Engineer: What surface does this nanobody cover?

Analyst: A mostly helical, largely hydrophobic patch on an RNA polymerase sigma factor from Clostridia, together with an adjoining loop. Every structure and outcome here is computed, and no binding has been measured.

Engineer: These are the sequences, numbered sequentially along each chain rather than by an antibody scheme.

Target: MCPQQATDENYVGKMPNDEKLDEKIIKQVLSGDTGAFAIIVDRYKNRVFTMAYRMLSSREEAEDVSQETFIKIYRSLKTYDAGRTKFSTWVYRITYNLCIDYLRKRKEAAPLEEDILAASSGTPEEITEARDSAVRLHQAVQNLPEEYRVPLMLFHFQGLSYQEICRVLNVPMSIVKNRLFRARKLLREKLDGGEGSGM

Starting nanobody: QVQLQESGGGLVQPGGSLRLSCAASGFTFSTSAMRWYRQAPGEEREFVAFISPSGSLTNYADSVKGRFTISRDNGKNTLYLQMNSLKPEDTAVYFCVALQLTAPPSWGQGTQVTVSS

Here is the predicted structure of the unmutated complex.
Amino acid sequence: MCPQQATDENYVGKMPNDEKLDEKIIKQVLSGDTGAFAIIVDRYKNRVFTMAYRMLSSREEAEDVSQETFIKIYRSLKTYDAGRTKFSTWVYRITYNLCIDYLRKRKEAAPLEEDILAASSGTPEEITEARDSAVRLHQAVQNLPEEYRVPLMLFHFQGLSYQEICRVLNVPMSIVKNRLFRARKLLREKLDGGEGSGM
Amino acid sequence: QVQLQESGGGLVQPGGSLRLSCAASGFTFSTSAMRWYRQAPGEEREFVAFISPSGSLTNYADSVKGRFTISRDNGKNTLYLQMNSLKPEDTAVYFCVALQLTAPPSWGQGTQVTVSS
Repeated sequence: MCPQQATDENYVGKMPNDEKLDEKIIKQVLSGDTGAFAIIVDRYKNRVFTMAYRMLSSREEAEDVSQETFIKIYRSLKTYDAGRTKFSTWVYRITYNLCIDYLRKRKEAAPLEEDILAASSGTPEEITEARDSAVRLHQAVQNLPEEYRVPLMLFHFQGLSYQEICRVLNVPMSIVKNRLFRARKLLREKLDGGEGSGM
Repeated sequence: QVQLQESGGGLVQPGGSLRLSCAASGFTFSTSAMRWYRQAPGEEREFVAFISPSGSLTNYADSVKGRFTISRDNGKNTLYLQMNSLKPEDTAVYFCVALQLTAPPSWGQGTQVTVSS
């Protein structure tokens, strides 16, 4: 009995997982059902935006990157190779590369920091401890050098495995592990030195 | 001192369900991302699921996607893993893992899940 024929003719066993569902939708889009691409957008829009926002610290730029990411996915969809990588990893790599392009453009233009300071909210003080801790944590992460900040955000906030991070950043596993170790060390020095409450 | 105490493991038949809990203390739970890992006999520890500090973002290993659901209750400092449609290959010790940004991950002692006909 040929396993390939049994698999093709008699679908038995596991329900399709997210990766296999992505591949089915991709085939629909490539066969001319361009409306099916909206399903890809709905499945990935929050993940893409969250990654872009954490990398760029700008809602406006994260919205721009999100839009550009899906345009690039659509235009490059025929080049996606499921045999080489998961679609989700491929999406994150596109998102990462666009975010890097935005960060490089910032170095050639006025610092974004000025825009953040000028956009003061005027919110009342006496914010909850959780909100204050979240702000301090966000700021500490954003102050990390990019090479430590990005792997930390992918692992801690986006939940990627070490293998997925290797593929997104195109670096060896040993470098991912070393950068995470150093990122944690740098954050420990920053946060421990800034005692806010009575310890 | 970070403390993670898993519970809810046990013996279950294929197709059954279990809900794991992890009670957390000794750190600020609401700002920590959390993960579940598992380890079958003779195997390395395997990623199962991730949840962000707010609970707004989750990620799953392909082998459990669609069957397992990670959740958290920051008011009770508790992490959960709902496991449905269990299979014999899900048999493992399940570990709760806290990701603190300033320290290596903290691991619980684990709870045994056995899926056997």

Where do they meet?

Analyst: The binder's Arg35 and Phe50 cover the target stretch from Phe155 to Leu160. In CDR3, its Leu101 and Thr102 reach target residues including Leu137, Leu152 and Leu187.

Engineer: What happens in CDR2 with phenylalanine 50 to leucine and leucine 57 to glycine?

Analyst: The predicted effect is negative, and the variant has no reliable placement. Phe50 lies across the target's His156 through Gly159, and Leu57 against its Gln158. Shrinking both probably removes too much contact surface.

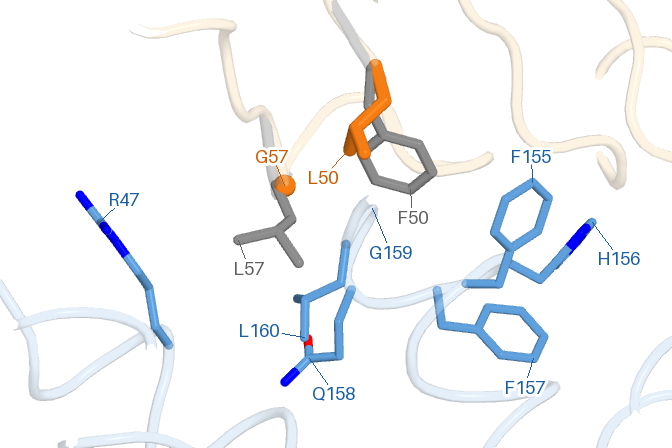
Phenylalanine 50 to leucine and leucine 57 to glycine, overlaid on the earlier pose near target Phe155 to Leu160, with old side chains gray, new ones orange and target residues blue. Dashes in these pictures mark polar contacts in a single prediction; the text follows the consensus of the predictions, so the two can differ.

Engineer: And leucine 57 to phenylalanine with threonine 102 to asparagine?

Analyst: The predicted effect is neutral, so the starting design remains the current lead. The pose moves, but Phe57 still meets target Gln158. Asn102 keeps threonine's contacts with target Leu187 and Arg188, including a hydrogen bond from its own backbone, which needs no particular side chain.

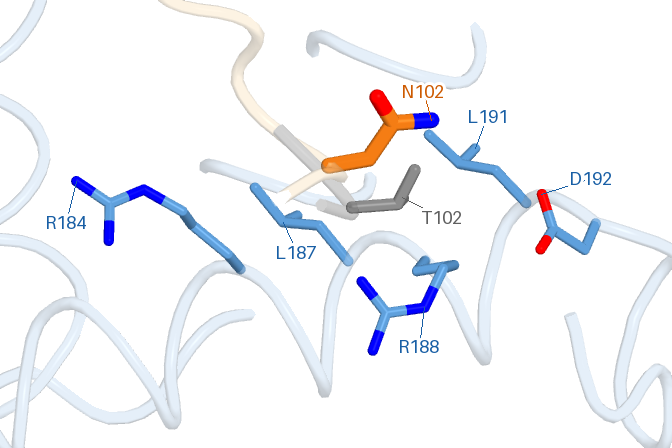
Threonine 102 to asparagine beside target Leu187 and Arg188.

Engineer: What about alanine 33 to glycine in CDR1, with leucine 57 to asparagine?

Analyst: Little changes in the prediction, and neither is kept. Gly33 gives up alanine's contact with target His156, while Asn57 trades contact with target Gln158 for a hydrogen bond to the backbone of Phe157. Losses and gains may cancel.

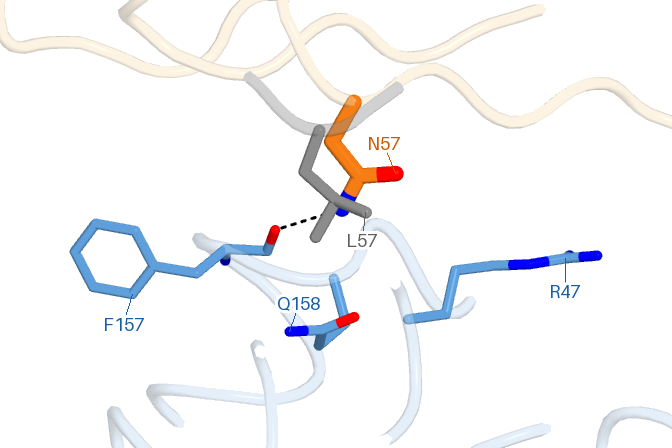
Leucine 57 to asparagine near target Phe157 and Gln158.

Engineer: Suppose leucine 57 to phenylalanine comes with threonine 102 to glutamine.

Analyst: This too is predicted to be neutral, leaving the current lead in place. In a shifted pose, Phe57 has no consistent partner, while the longer Gln102 keeps threonine's contacts and adds target Leu191. An extra contact need not bring a benefit.

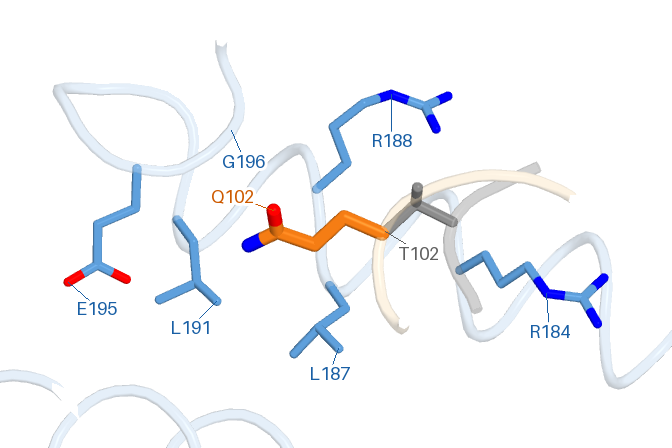
Threonine 102 to glutamine among target Leu187, Arg188 and Leu191.

Engineer: How do leucine 99 to histidine and glutamine 100 to glycine fare in CDR3?

Analyst: Their predicted effect is positive, making this variant the current lead. Leu99 rested on target Phe155 and His156; His99 stays on Phe155 and hydrogen-bonds to His156 through its own backbone. Position 100 only grazes the target before and after. Glycine may let the loop settle, though the credit can't be divided. As the pose adjusts, binder Arg35 loses target Gly159 and binder Phe50 loses Phe157.

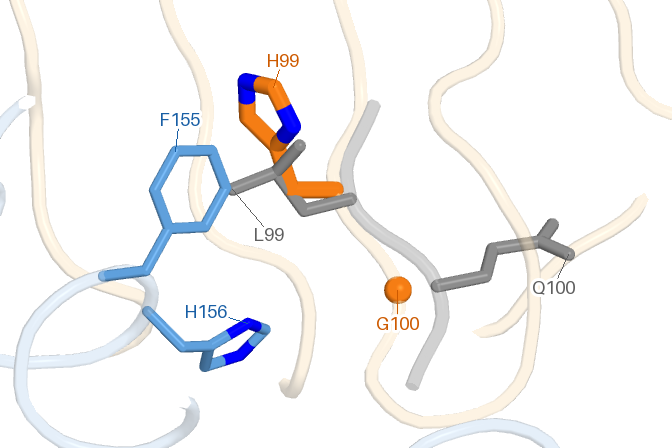
Leucine 99 to histidine and glutamine 100 to glycine beside target Phe155 and His156.

Engineer: What does threonine 102 to tryptophan do alone?

Analyst: It has a strongly negative predicted effect and is dropped. Trp102 keeps the backbone bond to target Arg188 and reaches Leu191, but loses Leu187. Since asparagine and glutamine both retain Leu187, the large, rigid ring probably fits poorly against this helix.

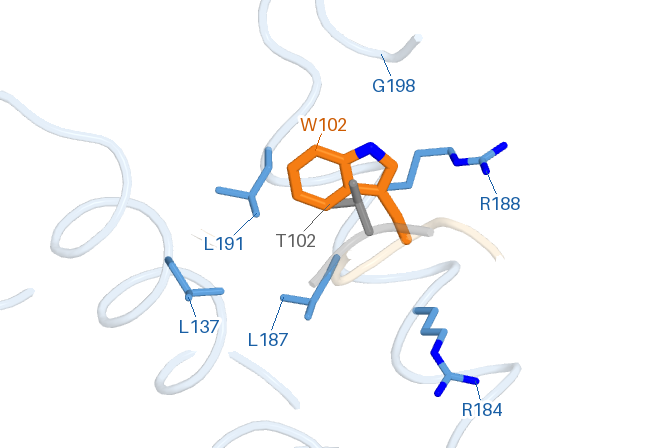
Threonine 102 to tryptophan near target Leu187, Arg188 and Leu191.

Engineer: And its neighbors, leucine 101 to valine and alanine 103 to glutamate?

Analyst: The prediction is negative, so the current lead stands. The shorter Val101 keeps target Leu137 and Leu152 but exchanges His156 for Leu187, perhaps filling the site less well. Glu103, like alanine, is peripheral, forming no salt bridge with target Arg184 or Arg188. The pose shifts, and binder Asn59 loses its bond to the backbone of target Gln158.

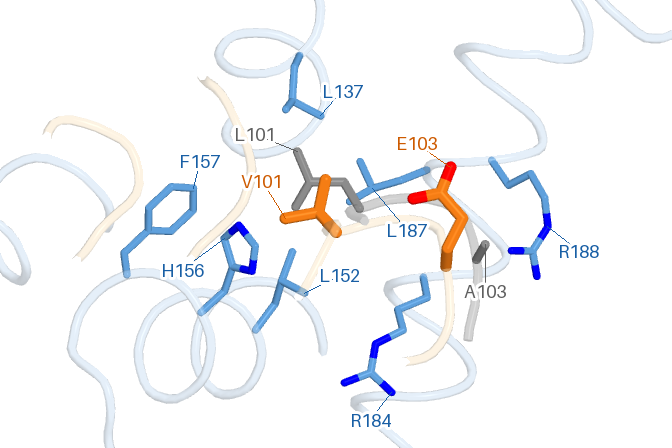
Leucine 101 to valine and alanine 103 to glutamate near target Leu137, Leu152, His156 and Arg184.

Engineer: What about alanine 33 to glycine with serine 52 to aspartate?

Analyst: Here the predicted effect is positive, and both join the current lead. Ser52 only brushed target Phe157, whereas Asp52 forms a salt bridge with target Arg54. Gly33 loosens its contact with target His156, and the adjusted pose returns binder Phe50 to Phe157. The charge pair is the likelier cause, although it isn't tested alone.

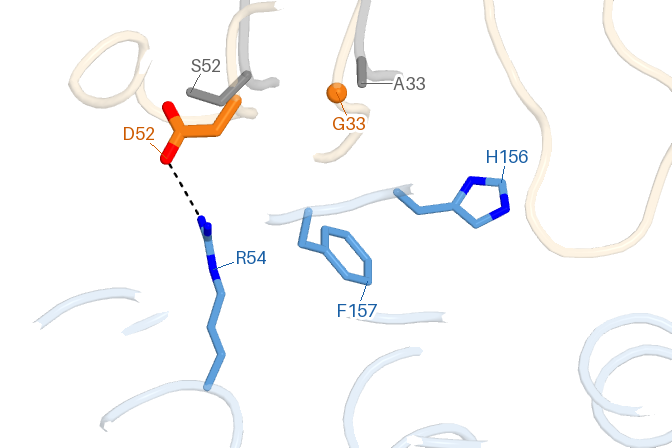
Serine 52 to aspartate and alanine 33 to glycine near target Arg54, His156 and Phe157.

Engineer: How about phenylalanine 50 to histidine with proline 53 to methionine?

Analyst: The predicted effect is heavily negative, with no dependable complex, and both are discarded. Phe50 and Pro53 each lean on target Phe157. Histidine is more polar and methionine lacks proline's rigidity, so either could unsettle that hydrophobic contact.

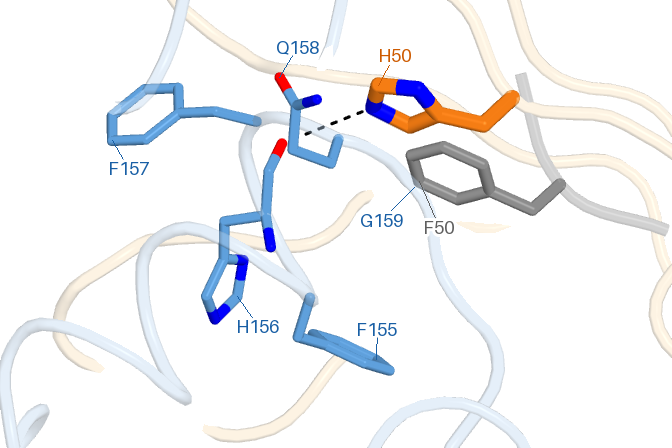
Phenylalanine 50 to histidine beside target His156 to Gly159.

Engineer: What comes of threonine 31 to aspartate in CDR1, with glycine 100 to lysine?

Analyst: A negative predicted effect, so neither stays. The pose moves, and threonine's contact with target Ala134 fades to glancing ones between Asp31 and Ala134, Leu137 and Phe157. Lys100 skims target His156 and Arg184, as glycine does. Neither charge finds a partner, which may explain the cost.

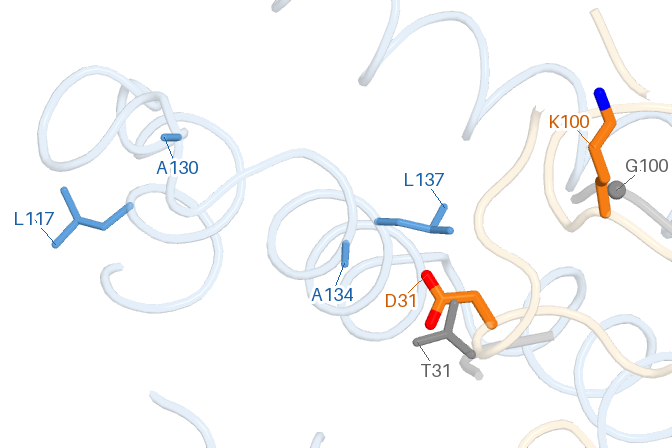
Threonine 31 to aspartate and glycine 100 to lysine, with target Ala134 and Leu137 shown.

Engineer: And threonine 31 to phenylalanine with leucine 57 to aspartate?

Analyst: That variant is sharply negative in the prediction, lacks a credible pose and is set aside. A ring may crowd the spot where Thr31 meets target Ala134. Alternatively, aspartate may be ill suited to replace leucine against target Thr50 and Gln158.

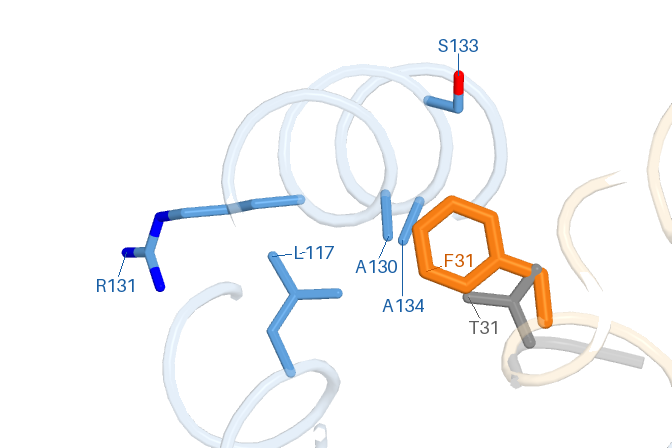
Threonine 31 to phenylalanine, overlaid on the earlier pose near target Ala130 and Ala134.

Engineer: What follows from aspartate 52 to tryptophan and glycine 100 to asparagine?

Analyst: The predicted effect is large and negative, and the current lead is unchanged. No trustworthy pose emerges. Tryptophan can't make the salt bridge to target Arg54 and adds considerable bulk, while asparagine may restrict CDR3 near target His156.

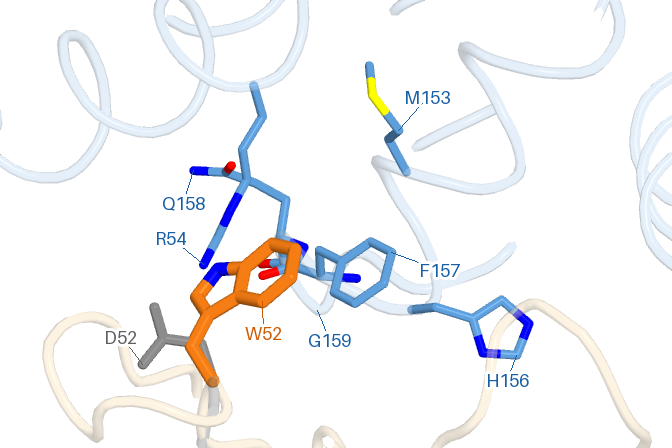
Aspartate 52 to tryptophan, overlaid on the earlier pose near target Arg54 and Phe157.

Engineer: How about threonine 31 to serine and alanine 103 to glycine?

Analyst: The pair has a positive predicted effect and enters the current lead. Ser31 touches target Ala134 more lightly than threonine does, and Gly103 comes just within reach of target Arg184 and Arg188, where alanine had no stable contact. The pose shifts, but these faint contacts don't explain the gain.

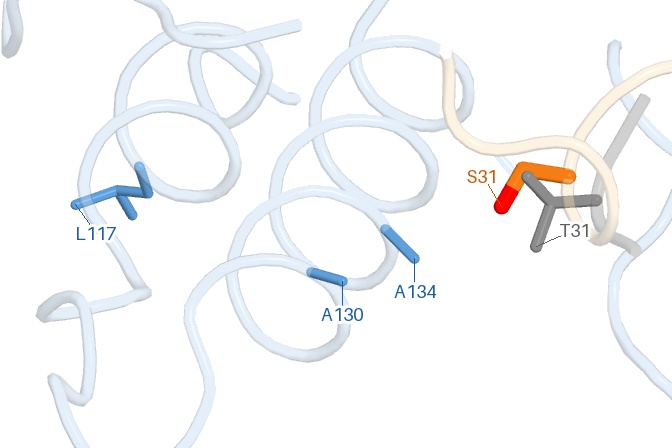
Threonine 31 to serine near target Ala130 and Ala134.

Engineer: What does serine 32 to tyrosine do by itself in CDR1?

Analyst: Its predicted effect is positive, and it is carried forward. Serine had no lasting contact, while the tyrosine ring lies against target Leu137 and Met199. In the new pose, binder Val2 and Phe27 also meet Met199, and binder Leu101 bonds with it backbone to backbone. The ring appears to complete a hydrophobic cluster around the target's terminal residue.

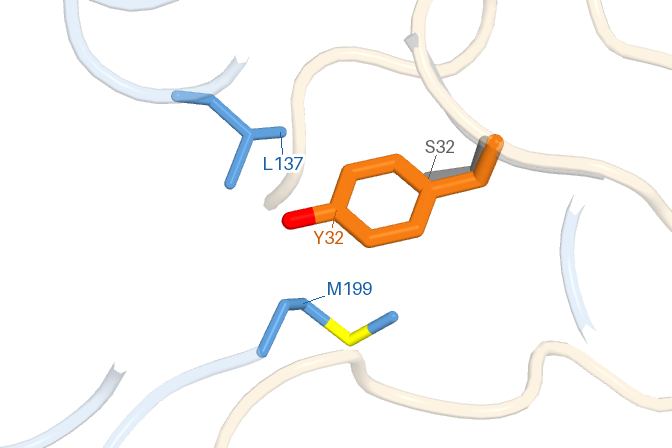
Serine 32 to tyrosine beside target Leu137 and Met199.

Engineer: And histidine 99 to leucine with glycine 100 to glutamate?

Analyst: This comes out negative in the prediction and isn't retained. Leu99 loses the backbone bond to target His156 and most of the contact with Phe155, while Glu100 merely grazes His156. The pose shifts, and binder Val2, Phe27 and Tyr32 all release target Met199. Either substitution could be disturbing the loop.

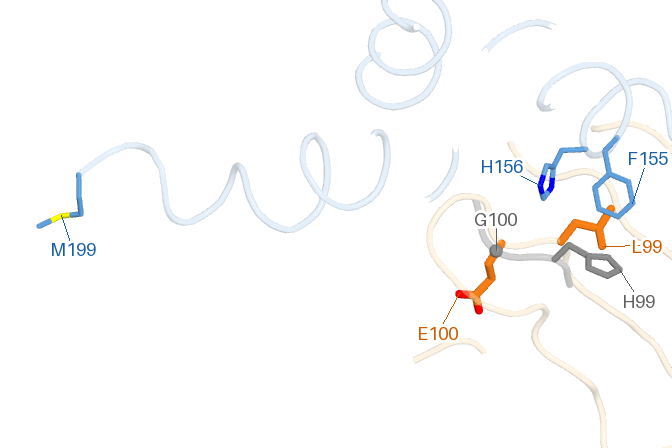
Histidine 99 to leucine and glycine 100 to glutamate near target Phe155, His156 and Met199.

Engineer: What about arginine 35 to phenylalanine with leucine 101 to asparagine?

Analyst: A strongly negative effect is predicted, without a convincing pose, so the current lead holds. Arg35 hydrogen-bonds to the backbone of target Phe155 and Leu160, which a phenyl ring cannot do. Leu101 nestles among target Leu137, Leu152, His156 and Phe157, a poor setting for a polar amide. Either loss could suffice.

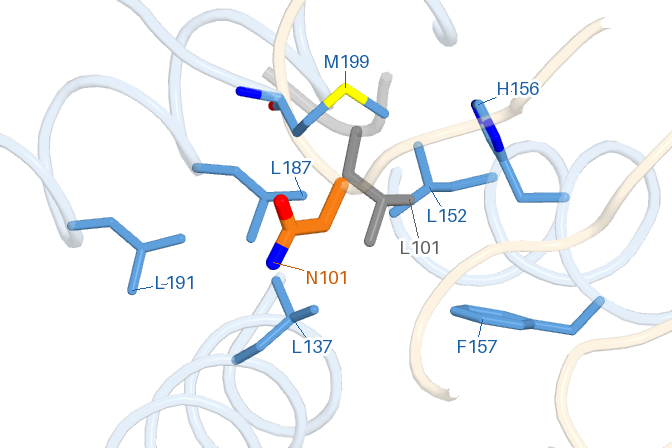
Leucine 101 to asparagine, overlaid on the earlier pose among target Leu137, Leu152 and Phe157.

Engineer: And alanine 98 to methionine with histidine 99 to tryptophan, both in CDR3?

Analyst: The predicted effect is about neutral, and neither is adopted. Trp99 keeps target Phe155 and the backbone bond to His156, and also rests against His156. Met98 loses alanine's faint touch on target Met199, binder Phe27 and Tyr32 leave that residue too, and binder Arg35 loses its bond to target Leu160. The larger ring may offset those losses.

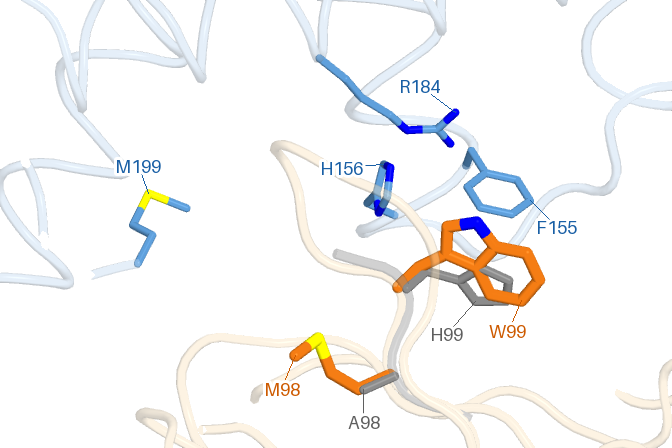
Histidine 99 to tryptophan and alanine 98 to methionine near target Phe155, His156 and Met199.

Engineer: What about serine 31 to tryptophan with leucine 57 to aspartate?

Analyst: The prediction is severely negative, with no reliable pose, and both are rejected. Ser31 sits lightly by target Ala134 and Leu137, and Leu57 lies against target Thr50 and Gln158. A large ring at 31 again accompanies Asp57, so crowding and misplaced charge can't be told apart.

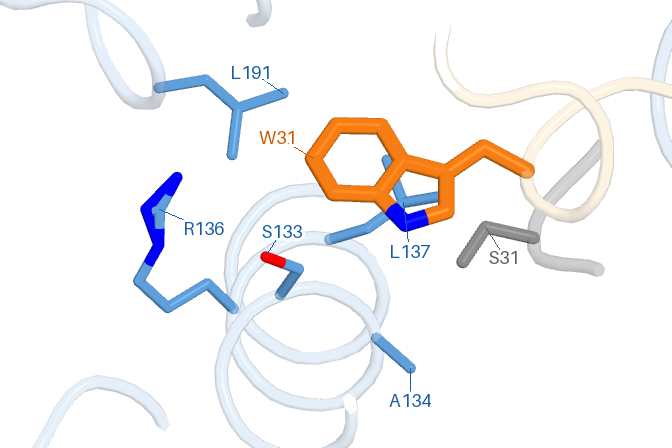
Serine 31 to tryptophan, overlaid on the earlier pose near target Ala134 and Leu137.

Engineer: Which design is best overall?

Analyst: The current lead, carrying Ser31, Tyr32, Gly33, Asp52, His99, Gly100 and Gly103. It is predicted to be far better than the start, with a confidently modelled interface.

Final nanobody: QVQLQESGGGLVQPGGSLRLSCAASGFTFSSYGMRWYRQAPGEEREFVAFIDPSGSLTNYADSVKGRFTISRDNGKNTLYLQMNSLKPEDTAVYFCVAHGLTGPPSWGQGTQVTVSS

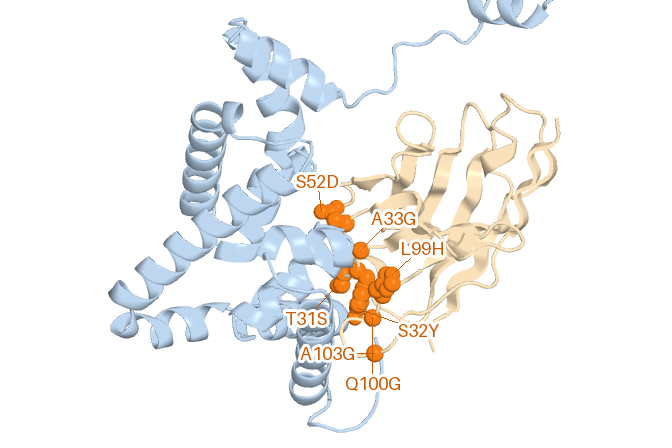
The whole final complex, with the target pale blue, the binder pale orange and side chains that differ from the start as orange spheres.

Engineer: So what does this target want from a binder?

Analyst: The predictions favor hydrophobic cover supported by well-placed polar bonds. Binder Phe50 and Pro53 cover target Phe157, Leu101 fills the site by target Leu137 and Leu152, and Tyr32 adds a ring against target Leu137 and Met199. Binder Arg35 and Asn59 bond to the target's backbone, Asp52 pairs with target Arg54, and an aromatic residue at 99 sits on target Phe155.

They also favor small residues at binder positions 31, 100 and 103, and a modest side chain at 102, while 57 tolerates several uncharged ones. They argue against tryptophan at 102, smaller or more polar replacements at 50 and 101, charges without partners, and large rings at 31 combined with aspartate at 57. Only the benefit of Tyr32 and the cost of Trp102 come from single substitutions, so the other preferences are less certain.